Side-chain variation in a nanobody directed at cyclin-G-associated kinase

The starting design was a 122-residue nanobody, modelled with its three CDR loops and part of its framework against the C2 tensin-type domain of human cyclin-G-associated kinase. All structures and binding outcomes were computed rather than measured.

Target sequence: SKPILVRAVVMTPVPLFSKQRSGCRPFCEVYVGDERVASTSQEYDKMRDFKIEDGKAVIPLGVTVQGDVLIVIYHARSTLGGRLQAKMASMKMFQIQFHTGFVPRNATTVKFAKYDLDACDIQEKYPDLFQVNLEVEVE

Starting design: DVQLVESGGGLVQPGGSLRLSCAASGRTSSILMMGWFRQAPGKEREFIGAIRLLTGSTYYALSEKGRFTISRDNSKNTLYLQMNSLRPEDTAVYYCAAYERGRFLSSGKAYWGQGTLVTVSS

A model of the two together, with the target as the first chain:
Amino acid sequence: SKPILVRAVVMTPVPLFSKQRSGCRPFCEVYVGDERVASTSQEYDKMRDFKIEDGKAVIPLGVTVQGDVLIVIYHARSTLGGRLQAKMASMKMFQIQFHTGFVPRNATTVKFAKYDLDACDIQEKYPDLFQVNLEVEVE
Amino acid sequence: DVQLVESGGGLVQPGGSLRLSCAASGRTSSILMMGWFRQAPGKEREFIGAIRLLTGSTYYALSEKGRFTISRDNSKNTLYLQMNSLRPEDTAVYYCAAYERGRFLSSGKAYWGQGTLVTVSS
């Protein structure tokens, strides 16, 4: 199989993981085989908070992968109030698994419908037409 | 622990049609995707298309769009490749492949059949 550059994870529409079910603050980890090859986790305030009215939530990446790929998507929460200490917790939203050999040579996206997602909760956190697109560059 | 057996290959005239079958057996409940590949003599193995087993959605290599169709039976144990308007350059060994879901933070696994030969004679 050929290496694939994953440019972004795009979630459409925005999943509702915040306490008020208004959006999410996403980050991801990327694994090839058993090795973590990328993480977009940062300090809580440096990760973007997406609201449902944004239309989509985007996690930029720039990781080249080959073979068996696992991407785990998390929602970041602040676990302790304010100014005493800022601590981040996370909750897993879903994960995506694919093999780069199954991606066409000229593909620009890899699409996953709501029910293609591992550990996906099909309840109210994910609208019925929820989908995930990996923006990719093959070779 | 997953076995794939292709069948339906053979000799066919240019312009003809052929349907390949791939029977899957063993521990198939963890299979995320199945797909078809081919390898012509002296060439690298090339991707034709795949189906996601949970949703039934299909996608194809751009060069094969319109001539080849992937489908499966109601039991979801058999994958098909319908090939139409065959040309001599379609001559190849055709392989079925399956991609098994990995467990949490574990690698998935790919399985391959032994292949079935399709010859398109001009």

Residues are numbered sequentially along each chain, not by an antibody scheme. The binder's Met33, Phe37, Phe47, Tyr59 and Tyr99 gathered around Phe102 in a target loop. CDR2 met a target helix at Tyr115 and Asp116, while CDR3 lay across the strands bearing target Tyr31, Asp68 and Gln97. Each mutant was compared with the best design up to that point, termed the parent sequence.

The first mutant carried L54R, replacing a CDR2 leucine that grazed target Tyr115. Placed in the parent sequence, this swap shifted predicted binding unfavorably and was dropped. No reliable pose emerged, so the contacts offered no explanation.

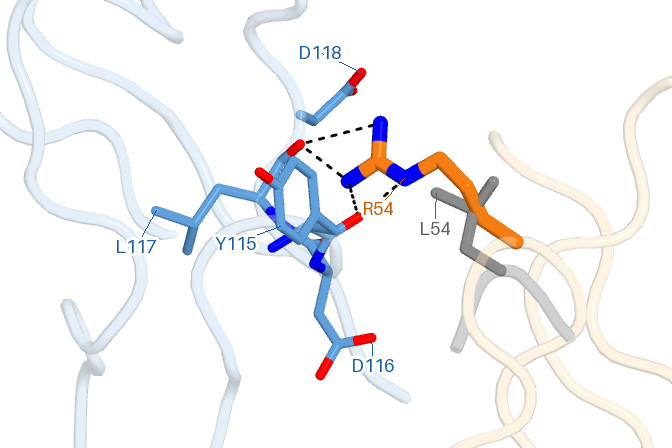
L54R near target Tyr115, Asp116 and Asp118, with the old side chain in gray, the new one in orange and target residues in blue. Here and below, any dashes link polar atoms that lie close in one sampled model; the text counts only contacts that most of the models share.

L105R replaced a CDR3 leucine that rested on target Tyr31. With it in place, the binder was predicted to outbind the parent sequence, and the swap was carried forward. Arginine kept the Tyr31 contact and hydrogen-bonded to target Tyr74, suggesting that its length and polar tip suited these tyrosines. Binder Ser106 and Ser107 also gained hydrogen bonds to the target's Gly33–Asp34 loop, although binder Tyr99 and Gly108 lost bonds nearby.

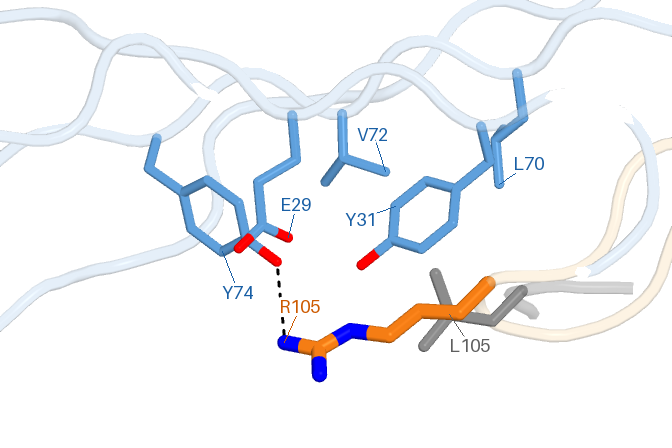
L105R beside target Tyr31, Leu70 and Tyr74.

The next mutant combined Y59V, R101H and G102L. In CDR2, Tyr59 had hydrogen-bonded to the backbone of target Phe102 and leaned on Pro104. In CDR3, Arg101 had formed a salt bridge with target Asp118, and Gly102 a backbone hydrogen bond with target Gln97. Modelled binding was probably impaired, and the parent sequence stood. The new residues kept the same partners, apart from the lost bond to Phe102, but His101 merely lay against Asp118. Binder Phe37 and Ala50 also left target Phe102. A looser hold on that loop may have been responsible, though no swap was isolated.

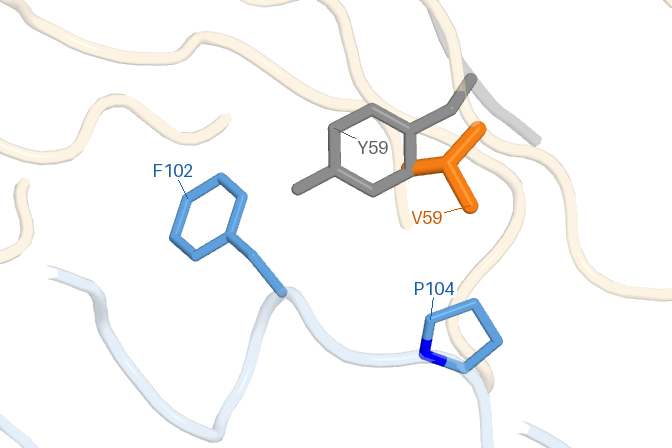
Y59V beside target Phe102 and Pro104.

Y59F, R101E and S107M altered the same tyrosine and arginine, along with a CDR3 serine that hydrogen-bonded to target Gly33 and Asp68. Compared with the parent sequence, this mutant showed a large loss of predicted affinity and was discarded. It gave no dependable pose. The missing hydroxyl, a negative charge facing target Asp118 and the loss of serine's polarity were all possible causes.

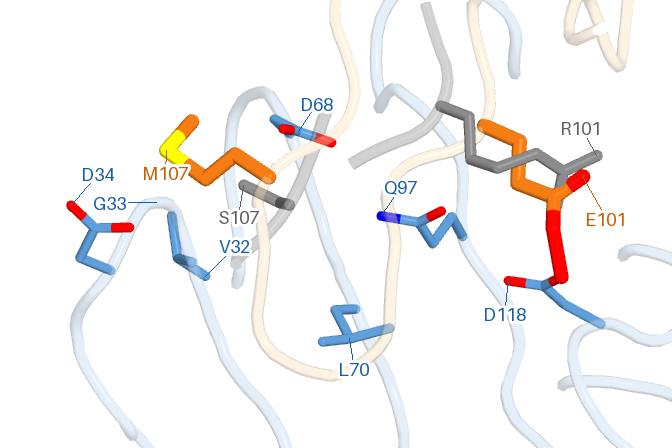
S107M and R101E with target Gly33, Asp34, Asp68 and Asp118.

M33T, T55S and R105L were then made together. Met33 in CDR1 had contacted target Phe102, Thr55 in CDR2 had touched target Tyr115, and binder Arg105 had engaged target Tyr31 and Tyr74. The swaps shifted computed binding very favorably, and this mutant became the parent sequence. Thr33 stayed against Phe102, Ser55 bonded to target Asp116 through both backbone and side chain, and the restored Leu105 kept only Tyr31. Binder Tyr99 regained its hydrogen bonds to target Asp68 and Gln97. The smaller side chains may have let the binder seat better, but this comparison could not apportion the credit.

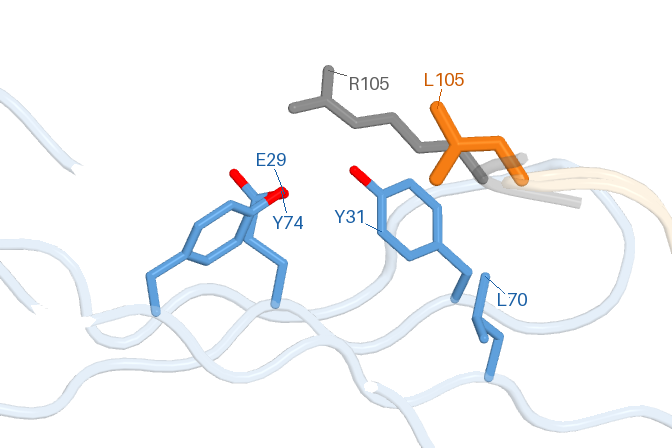
R105L beside target Tyr31, Leu70 and Tyr74.

Y99F, R101N and S106N all fell in CDR3. Tyr99 had lain along target Gln97, Phe98, His99 and Phe102 while bonding to Asp68 and Gln97; Arg101 had paired with target Asp118, and Ser106 had only brushed the surface. Predicted binding was severely impaired, and the swaps were rejected. No pose could be assigned with confidence. Loss of the tyrosine hydroxyl was a plausible cause, but inseparable from the other changes.

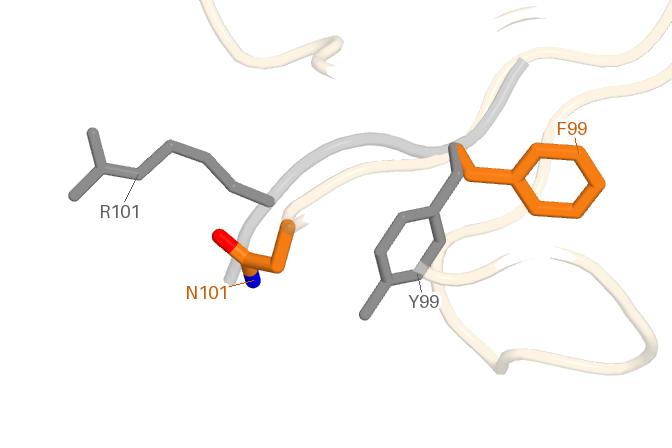
Y99F and R101N, with the old binder laid onto the new pose and no target residue near enough to draw.

L54I exchanged the CDR2 leucine, then in glancing contact with target Tyr115 and Asp116, for its isomer. This mutant showed lower predicted affinity than the parent sequence and was not kept. Ile54 settled against Tyr115, but binder Ser55 lost its backbone bond to Asp116 and binder Tyr99 lost its hold on target Asp68. Branching close to the backbone may have disturbed the loop's fit.

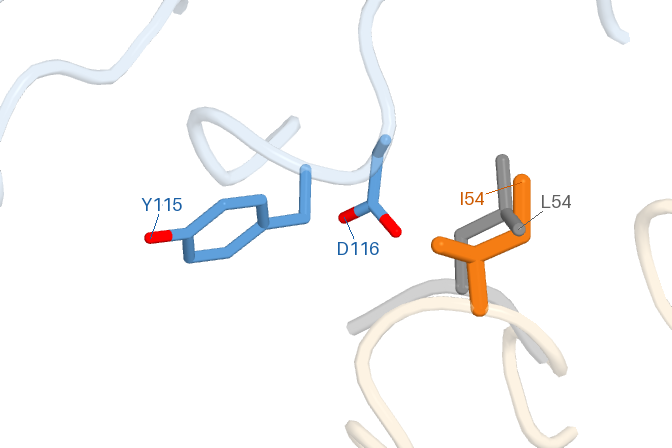
L54I beside target Tyr115 and Asp116.

I31T changed a CDR1 isoleucine that had no steady contact with the target. The swap shifted predicted binding favorably and entered the parent sequence. Threonine found no lasting partner either, so the contacts did not explain the gain.

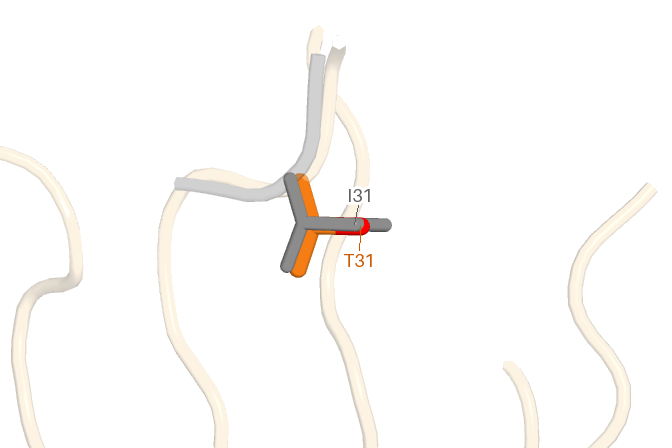
I31T, with no target residue close enough to draw.

Y99P replaced the CDR3 tyrosine that spanned target Asp68, Gln97 and Phe102. In the model, this binder fell far short of the parent sequence, which was retained. No credible pose was obtained. Proline lacks both the aromatic ring and the hydroxyl and constrains the backbone, so it probably removed a central anchor.

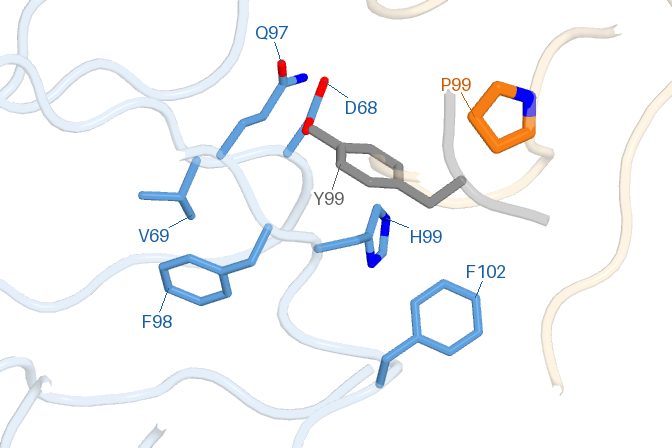
Y99P among target Asp68, Gln97, His99 and Phe102.

L54I was tried again in the Thr31 background, where the leucine still skimmed target Tyr115 and Asp116. Computed binding was slightly impaired, and the leucine stayed. Isoleucine again pressed on Tyr115, while binder Leu62 parted from target Asn106. Closer contact at position 54 apparently did not compensate for small losses elsewhere.

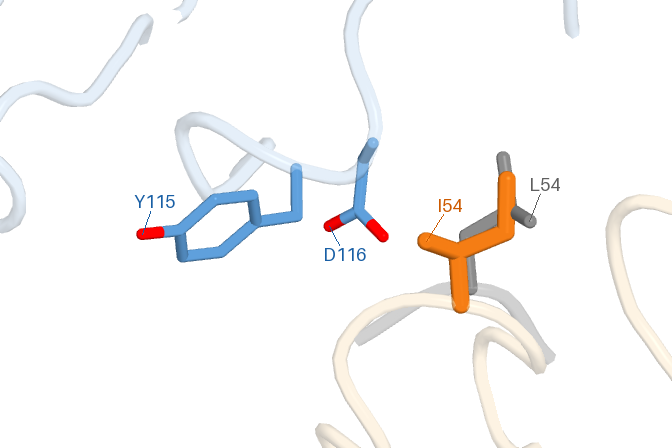
L54I with target Tyr115 and Asp116.

T33M restored methionine where the CDR1 threonine touched target Phe102. Relative to the parent sequence, the mutant showed a large loss of predicted affinity, so threonine was kept. Methionine still reached Phe102, but binder Ala97 no longer did, and hydrogen bonds from the Ser55 backbone to target Asp116 and from Tyr99 to target Gln97 disappeared. This reversal isolated position 33 and suggested that a compact residue there lets the target's ring sit properly among its neighbors.

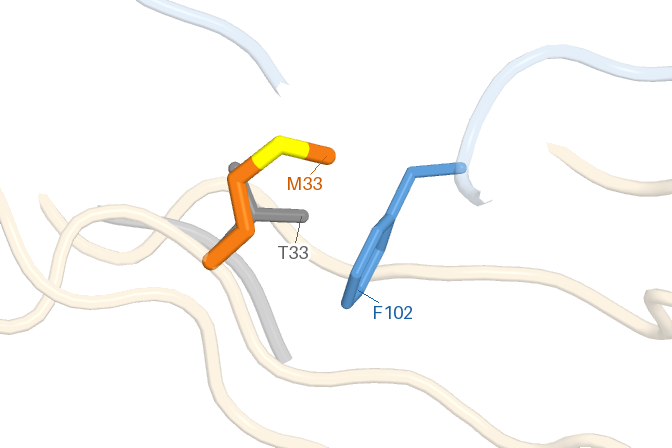
T33M beside target Phe102.

S107K replaced the CDR3 serine lying against target Asp68. The swap left predicted binding about where it was and was not adopted. Lysine formed a salt bridge with target Asp34, but binder Tyr99 lost contact with Asp68, and the changes may have cancelled.

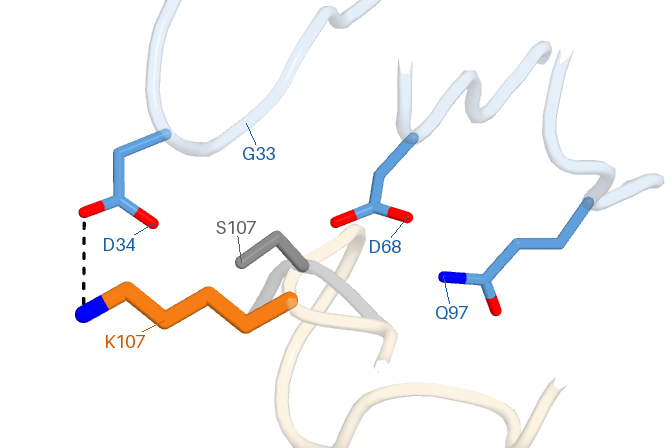
S107K near target Gly33, Asp34 and Asp68.

R101L replaced the CDR3 arginine paired with target Asp118. With it in place, the binder was predicted roughly to match the parent sequence, which was retained. Leucine rested on target Gln97 instead. The salt bridge thus seemed replaceable, as ion pairs exposed to water often are.

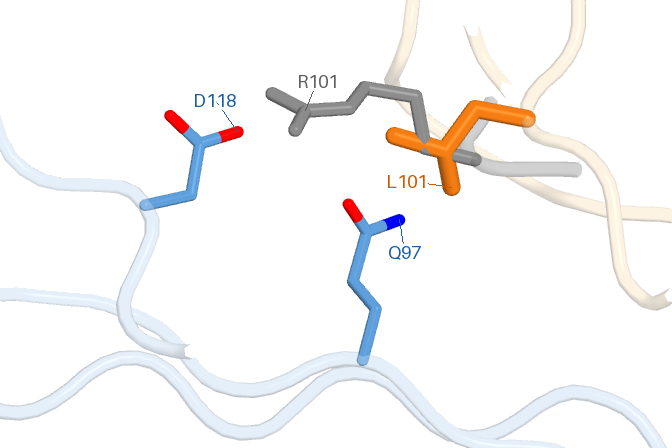
R101L with target Gln97 and Asp118.

R52N changed a CDR2 arginine that hydrogen-bonded to the backbone of target Lys111 and lay over target Phe112 and Asp116. Computed binding was greatly impaired, and the arginine stayed. Asparagine kept only the Asp116 contact, probably because it was too short to reach the strand carrying Lys111 and Phe112.

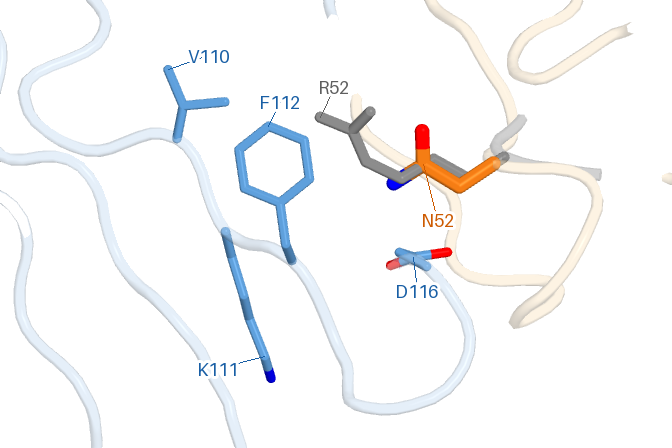
R52N near target Lys111, Phe112 and Asp116.

L105G removed a CDR3 side chain that by then made only faint contact with target Tyr31, Gly33, Asp34 and Leu70. Modelled affinity was essentially that of the parent sequence, and the swap was not carried forward. Glycine just brushed Asp34, and the leucine had apparently contributed little.

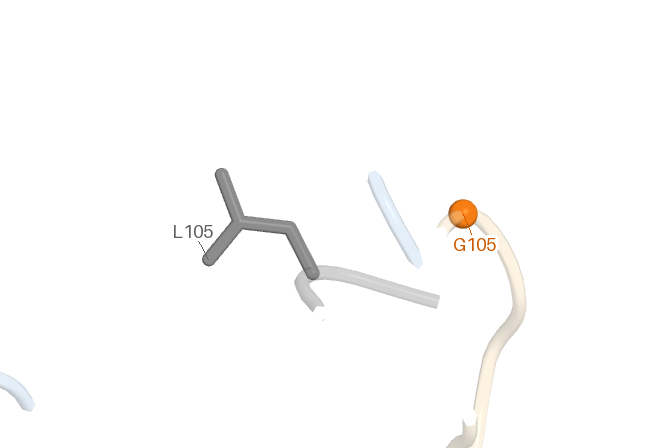
L105G, with the old binder laid onto the new pose and no target residue close enough to draw.

The best design overall differed from the start by I31T, M33T and T55S. It was predicted to bind far better than the starting design, and its interface was modelled with confidence.

Final design: DVQLVESGGGLVQPGGSLRLSCAASGRTSSTLTMGWFRQAPGKEREFIGAIRLLSGSTYYALSEKGRFTISRDNSKNTLYLQMNSLRPEDTAVYYCAAYERGRFLSSGKAYWGQGTLVTVSS

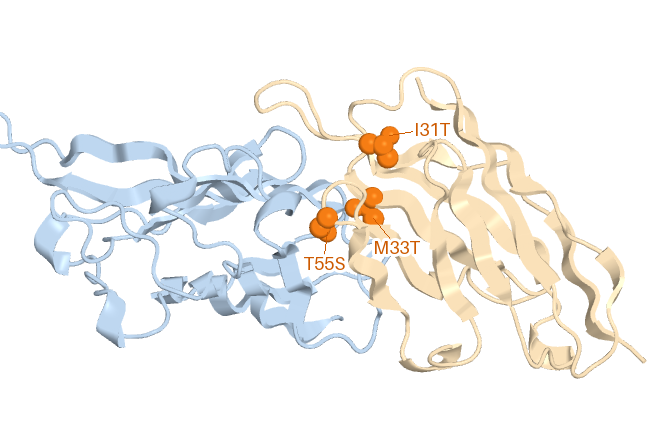
The whole final complex, with the target in pale blue, the binder in pale orange and the side chains that differ from the start as orange spheres.

Taken together, the predictions favored a binder that enclosed target Phe102 with the aromatic residues Phe37, Phe47, Tyr59 and Tyr99, and with compact threonine rather than methionine at position 33. Tyrosine appeared to suit positions 59 and 99 because it offered both a ring and a hydrogen bond, with Tyr99 also engaging target Asp68 and Gln97. In CDR2, the models favored a long arginine at 52 reaching target Lys111 and Phe112, and leucine at 54. Serine at 55 bonded to target Asp116, though it was never tested alone, and threonine at binder position 31 helped for reasons the contacts did not show. Binder positions 101, 105 and 107 were more tolerant, accepting leucine, glycine and lysine respectively, and arginine at 105 helped in an earlier background. The predictions weighed most heavily against methionine at 33, asparagine at 52 and proline at 99, and less so against arginine or isoleucine at 54. They also disfavored the combinations that stripped the hydroxyl from Tyr59 or Tyr99.